Researcher: The target is a DUF3558 domain-containing protein from Pseudomonadaceae.

Target sequence: MRFLVALPLLLGAALAHADNGEPVDCASLQAQLPLPLLQQTSGLPLAYARQIAGGCAFTDRDTGQPANYLLGLSAGYENGGRALAKLRRQVQSLSEQLECKAIDGLGEGASACSKPLLGTQVFFIKRDRIHTVTASSPLEYEKPELAAKLRQAAQATAQAWAQRL

Starting minibinder: MSYKVELLFEASEVAQEIISSITFGRMKNPDAAISLLKDPIEEVFENFPKDKGVSEDEYDELKDIADLIIEQAFEMVKALFKVKD

Predicted starting complex, target first:
């Protein structure tokens, strides 16, 4: 039973090609991170769901499972900018505003931010892009213990992604 | 899947799409970003059939949680726009 299909943003389609600062498209991301690797590193029973702005979304909805988990991977710059110092300040600003925890091994300023229903978002800088991995579940509303599972899924996926960049 | 879980899942998907758009640099005005987050999430709740076994108290609680999603995403928007070129 469906109430809404929320496809409000198809905004990446006009972006042709850029050497730095352009969003990563979902086909390129899936070539770097094949679905079996994402399933293994995240520990979630995922399938590809759709293109999102600058990346891919994955859910368990299409695996014959109830829709319980969302994994989102995206990369890009806030303005399409390329200055590394600005990227570091943007990640630091996110960390300070959201009271996030630093992550070792993902580069300077990398952090994990956990919020109800937004799950855990991991930010890191590599190859002159800000990368975001999000793991969330609406079940966290009733099962707050899932927060640790979501945090682990987002962090492990980010580490696997960073190793392949 | 309960209608409560489905409602929150749809709201979470909308929030993730807009957070990706903000990170991607599609948002140029932080005040406009709050409207882009709020309106689609409110539409999810407005179109939810209340006679599907969700009490009015449960509906109000879920709406409060959706407002929390909007506020958290807006904190992220403000952090991104705080940094100057």
């Amino acid at each position: 039973m469906r109430f809404l299909v929320a496809l409000p943003l198809l905004l990446g389609a006009a972006l042709a090609h850029a050497d730095n600062g352009e969003p990563v498209d979902c086909a390129s991301l899936q070539a770097q991170l094949p679905l079996p690797l994402l399933q293994q590193t995240s520990g979630l029973p995922l399938a590809y769901a759709r293109q999102i702005a600058g990346g891919c979304a994955f859910t368990d909805r299409d695996t014959g499972q109830p829709a319980n988990y969302l994994l989102g991977l995206s990369a890009g710059y806030e303005n399409g900018g390329r200055a590394l110092a600005k990227l570091r300040r943007q990640v630091q600003s996110l960390s300070e505003q959201l009271e996030c925890k630093a992550i070792d091994g993902l580069g300077e300023g990398a952090s994990a931010c956990s919020k109800p229903l937004l799950g855990t978002q991991v930010f890191f800088i590599k190859r002159d892009r800000i990368h975001t991995v999000t793991a969330s579940s609406p079940l966290e509303y009733e099962k707050p213990e899932l927060a640790a599972k979501l945090r682990q899924a987002a962090q492990a996926t980010a580490q696997a992604w960073a190793q392949r960049l | 899947m309960s209608y409560k879980v489905e409602l929150l899942f749809e709201a979470s998907e909308v929030a993730q799409e807009i957070i990706s758009s903000i990170t991607f640099g599609r948002m140029k005005n932080p005040d406009a970003a709050i409207s882009l987050l709020k309106d689609p999430i409110e539409e999810v709740f407005e179109n939810f059939p209340k006679d599907k076994g969700v009490s009015e108290d449960e509906y109000d609680e879920l709406k409060d949680i959706a407002d929390l999603i909007i506020e958290q995403a807006f904190e992220m928007v403000k952090a991104l726009f705080k940094v100057k070129d």

Modeller: Every structure and binding effect here is computed, not measured.

Researcher: Is Q72Y with V83W bad news for binding?

Modeller: Yes, the prediction is worse. The binder's Gln72 lies against target Lys115 and Leu118 and hydrogen-bonds to the Pro116 backbone, while its Val83 meets target Arg89 and Gln90. With two bulky aromatics there, no reliable pose emerges, and neither can be singled out.

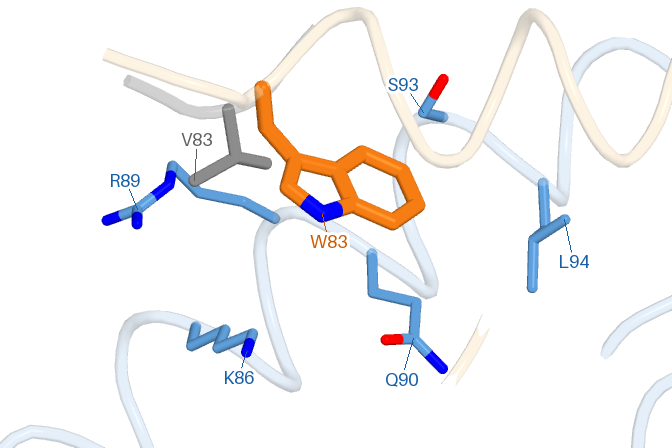
V83W near target Arg89 and Gln90, with the old side chain gray, the new one orange and target residues blue. Each close-up shows one of several predicted models, with close polar atoms joined by dashes; only those that persist from model to model count as bonds in the text.

Researcher: Does D85S hold the target more firmly than the incumbent, our best design so far?

Modeller: No, less firmly, as modelled. The binder's terminal Asp85 forms a salt bridge with target Lys86. Serine has no charge to offer, which may be why the mutant's placement is uncertain.

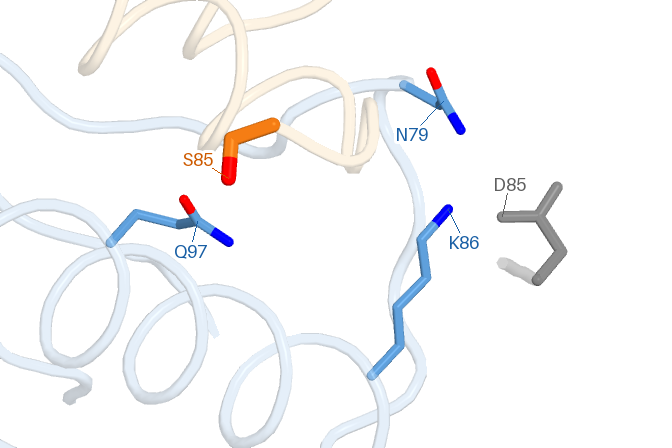
D85S laid onto the earlier design's pose, near target Lys86.

Researcher: What does L80W do to binding?

Modeller: Positive, and strongly so in the prediction. In the binder's third helix, Leu80 contacts only target Leu94. Tryptophan keeps that, reaches Leu87, Gln90 and Ile130, and adds a backbone hydrogen bond with Gln90. Its broad ring probably fills a largely hydrophobic space that leucine leaves open. This mutant becomes the incumbent.

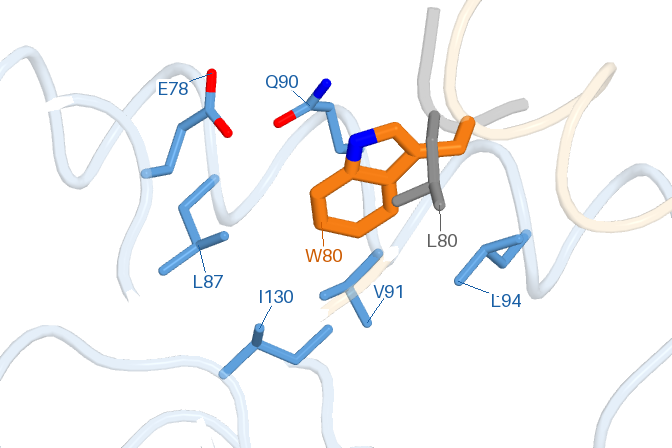
L80W among target Leu87, Gln90, Leu94 and Ile130.

Researcher: Do I19K and A73E spell trouble?

Modeller: Yes, predicted binding is far worse. Binder Ile19 rests against target Gln121 and Phe123; lysine hydrogen-bonds to Gln121 but loses Phe123. Binder position 73 only grazes target Leu118 either way. Charges may sit poorly beside these nonpolar groups, though the salt bridge from binder Lys4 to target Glu142 also disappears.

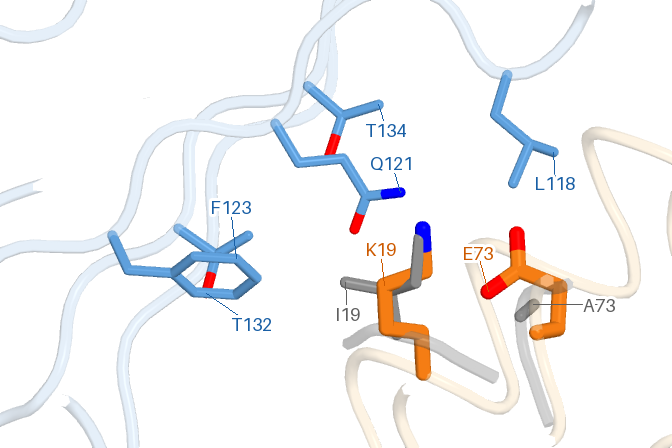
I19K and A73E with target Leu118, Gln121 and Phe123.

Researcher: Does S2A with I69G give a firmer grip than the incumbent?

Modeller: No, a much weaker one is expected, and the pose is unresolved. Binder Ser2 has no stable target contact, whereas Ile69 leans on target Leu117. Glycine removes that side chain and tends to destabilize helices, so it is the likelier cause, though untested alone.

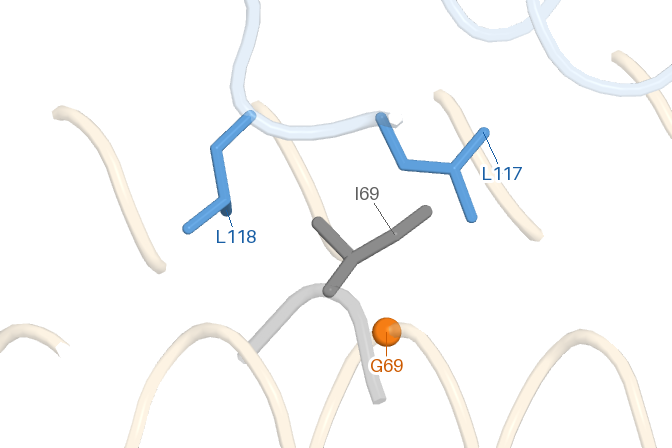
I69G near target Leu117 and Leu118.

Researcher: What is the effect of D85N?

Modeller: Strongly negative by prediction, with no dependable pose. Asparagine nearly matches the shape of binder Asp85 but cannot form its salt bridge to target Lys86. Together with serine, this suggests the charge itself matters.

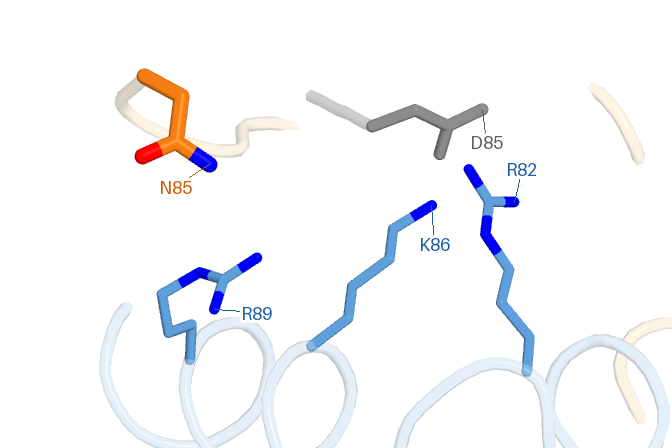
D85N laid onto the earlier design's pose, near target Arg82, Lys86 and Arg89.

Researcher: Are E6W and E13S bad news?

Modeller: Yes, computed binding declines. In the binder's first helix, Trp6 contacts target Met1, Phe3 and Pro66, where glutamate merely brushes Pro66. But Ser13 gives up Glu13's salt bridge to target Arg50, and binder Lys4 loses its bridge too. The lost charge pairs plausibly outweigh the added surface.

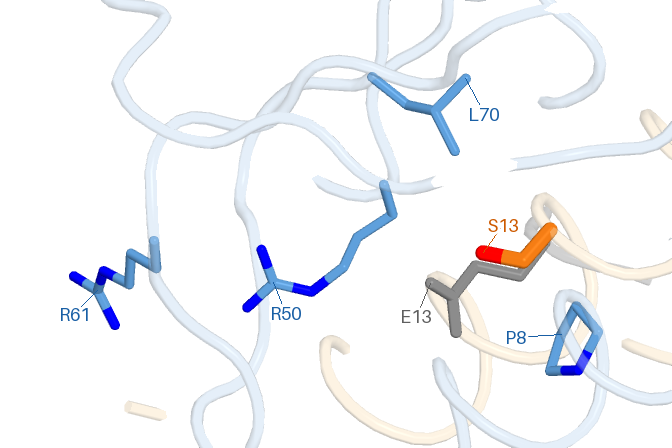
E13S near target Arg50 and Leu70.

Researcher: With L7F and F24S, is the target held more firmly?

Modeller: Yes, more firmly in the prediction. Binder position 7 has no lasting target contact before or after. Phe24 lies against target Pro23, Ala53 and Gly54, whereas serine only skims that area. The binder shifts, and its Phe9 gains target Thr59, Asn68 and Tyr69. Removing a ring may let the first helix settle better, but neither mutation is isolated. Both join the incumbent.

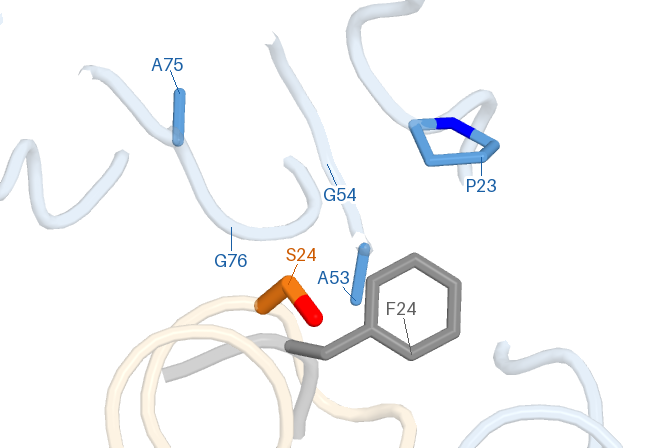
F24S near target Pro23, Ala53 and Gly54.

Researcher: And the effect of T23H?

Modeller: Negative, with a large predicted drop. Histidine keeps binder Thr23's contact with target Ile130 and its hydrogen bond to Thr132, and adds Phe123. However, the pose moves: binder Lys4 loses its salt bridge, and Phe9 leaves target Asn68 and Tyr69. The larger ring may lever the helix out of place.

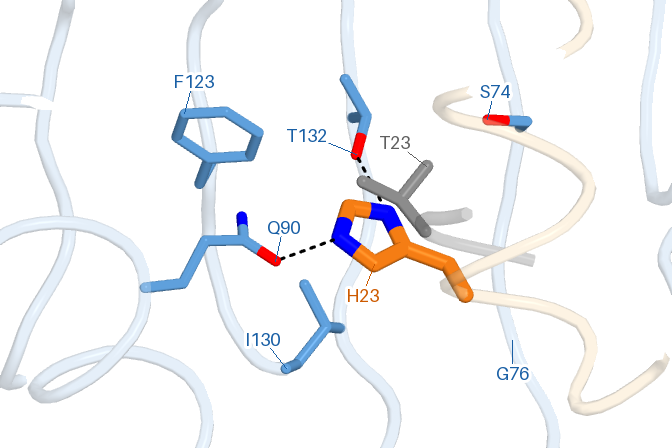
T23H beside target Phe123, Ile130 and Thr132.

Researcher: Is K4L with I69L a setback?

Modeller: Yes, a large one as modelled. Binder Leu4 still meets target Tyr141 but cannot pair with Glu142 as lysine does. Binder Leu69 loses isoleucine's contact with target Leu117 and hardly reaches Leu118. Either loss could be responsible.

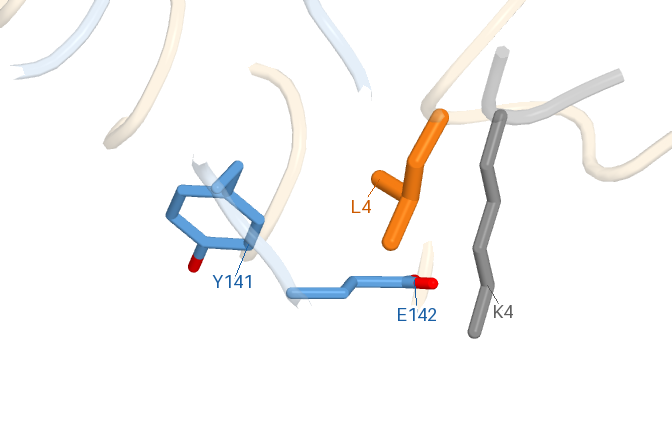
K4L beside target Tyr141 and Glu142.

Researcher: Do I65L and V83A bind more firmly than the incumbent?

Modeller: No, less firmly by prediction. Binder Leu65 keeps isoleucine's contact with target Tyr141 and adds Leu117. Binder Ala83, like valine, meets target Arg89 and Gln90. Alanine covers less surface, but the contacts don't clearly explain the decline.

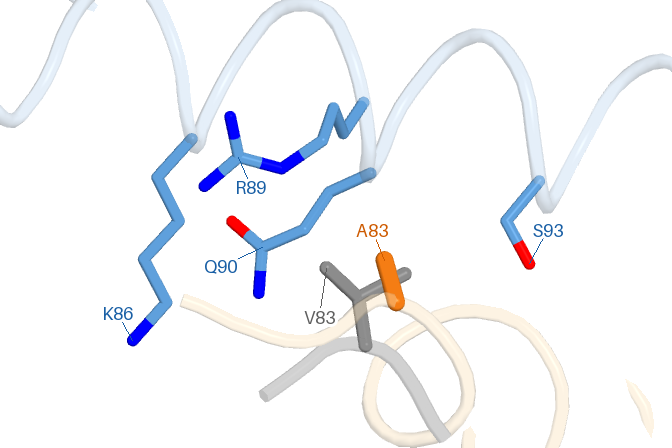
V83A near target Arg89 and Gln90.

Researcher: E75Q?

Modeller: Negative, as computed. Binder position 75 contacts target Gln97 with or without its charge. Farther away, binder Phe9 loses target Asn68 and Tyr69, and Glu13 loses Leu70, for no evident local reason.

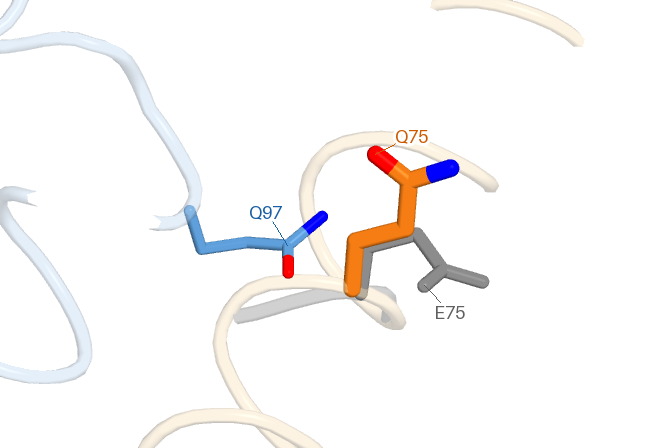
E75Q beside target Gln97.

Researcher: Is I65L paired with K84L bad news?

Modeller: Yes, it is predicted to bind worse. Binder position 65 stays against target Tyr141, but Leu84 loses Lys84's backbone hydrogen bond with target Arg89 and only brushes Lys86. The pose shifts, drawing binder Phe9 off target Thr59 and Tyr69. Both I65L mutants fall short, though each carries a second mutation.

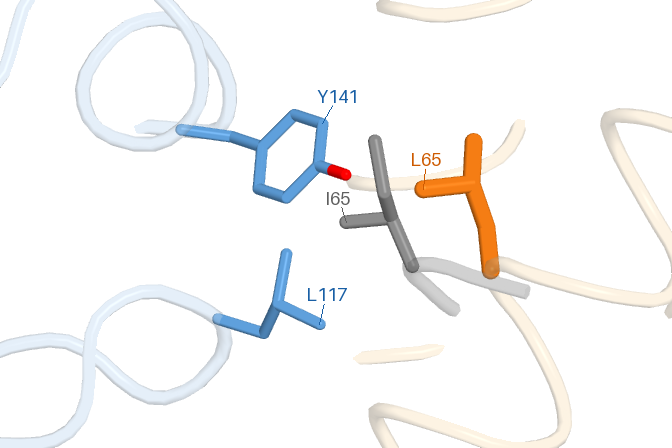
I65L near target Leu117 and Tyr141.

Researcher: Do E13D and L36M tighten the hold?

Modeller: No, the modelled hold loosens. Binder Asp13 keeps the salt bridge to target Arg50 but lacks glutamate's contact with Leu70, and binder Lys4's bridge breaks. Position 36, in the binder's second helix, makes no consistent target contact either way. Glutamate's length may matter as well as its charge, although methionine could disturb the binder internally.

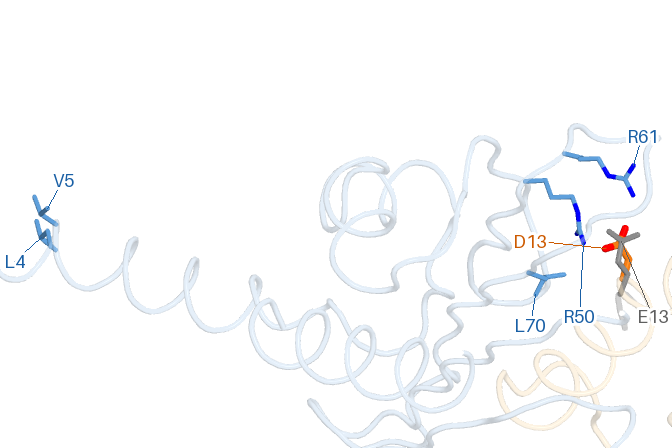
E13D near target Arg50 and Leu70.

Researcher: What does E10L do?

Modeller: Its predicted effect is roughly neutral. Binder position 10 trades target Arg2 for Leu4, perhaps an even exchange. Binder Phe9 loses target Asn68 here too, so that contact alone seems not to decide outcomes. The incumbent stays.

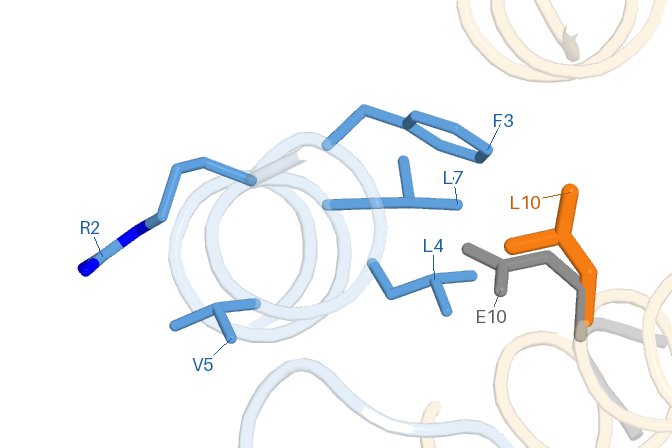
E10L near target Arg2 and Leu4.

Researcher: Which design is best overall?

Modeller: The one carrying L7F, F24S and L80W. It is predicted to bind far better than the start, with a confidently modelled interface.

Its sequence: MSYKVEFLFEASEVAQEIISSITSGRMKNPDAAISLLKDPIEEVFENFPKDKGVSEDEYDELKDIADLIIEQAFEMVKAWFKVKD

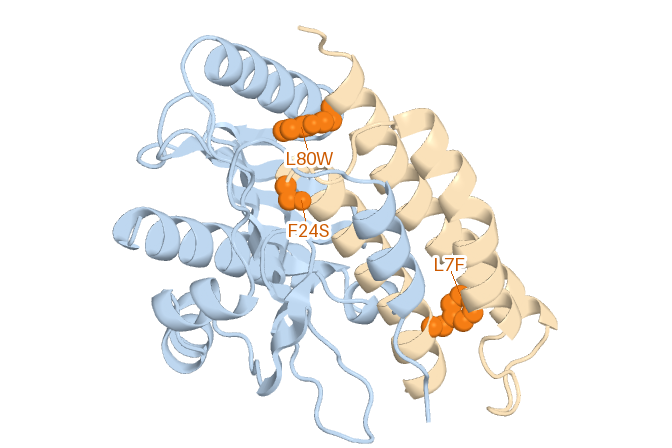
The final complex, target pale blue and binder pale orange, with L7F, F24S and L80W as orange spheres.

Researcher: What does this target want from a binder?

Modeller: The predictions favor an interface carried by the first and third helices and the tail. The clearest gain is a large aromatic at binder position 80, against target Leu87, Leu94 and Ile130. Binder Phe9 spreads across the target around Tyr69 and Pro138, while Ile65 and Ile69 supply branched hydrophobic contacts to target Tyr141 and Leu117. Compact threonine suits binder position 23, and serine at 24 is favored at least alongside Phe7.

They also favor three charge pairs: binder Lys4 with target Glu142, binder Glu13 with target Arg50, and binder Asp85 with target Lys86. On the binder, avoid neutralizing Asp85 or Glu75, or putting histidine at 23. Less certainly, since those mutations come in pairs, avoid charge at 19, a shorter side chain at 13 and replacing Ile69.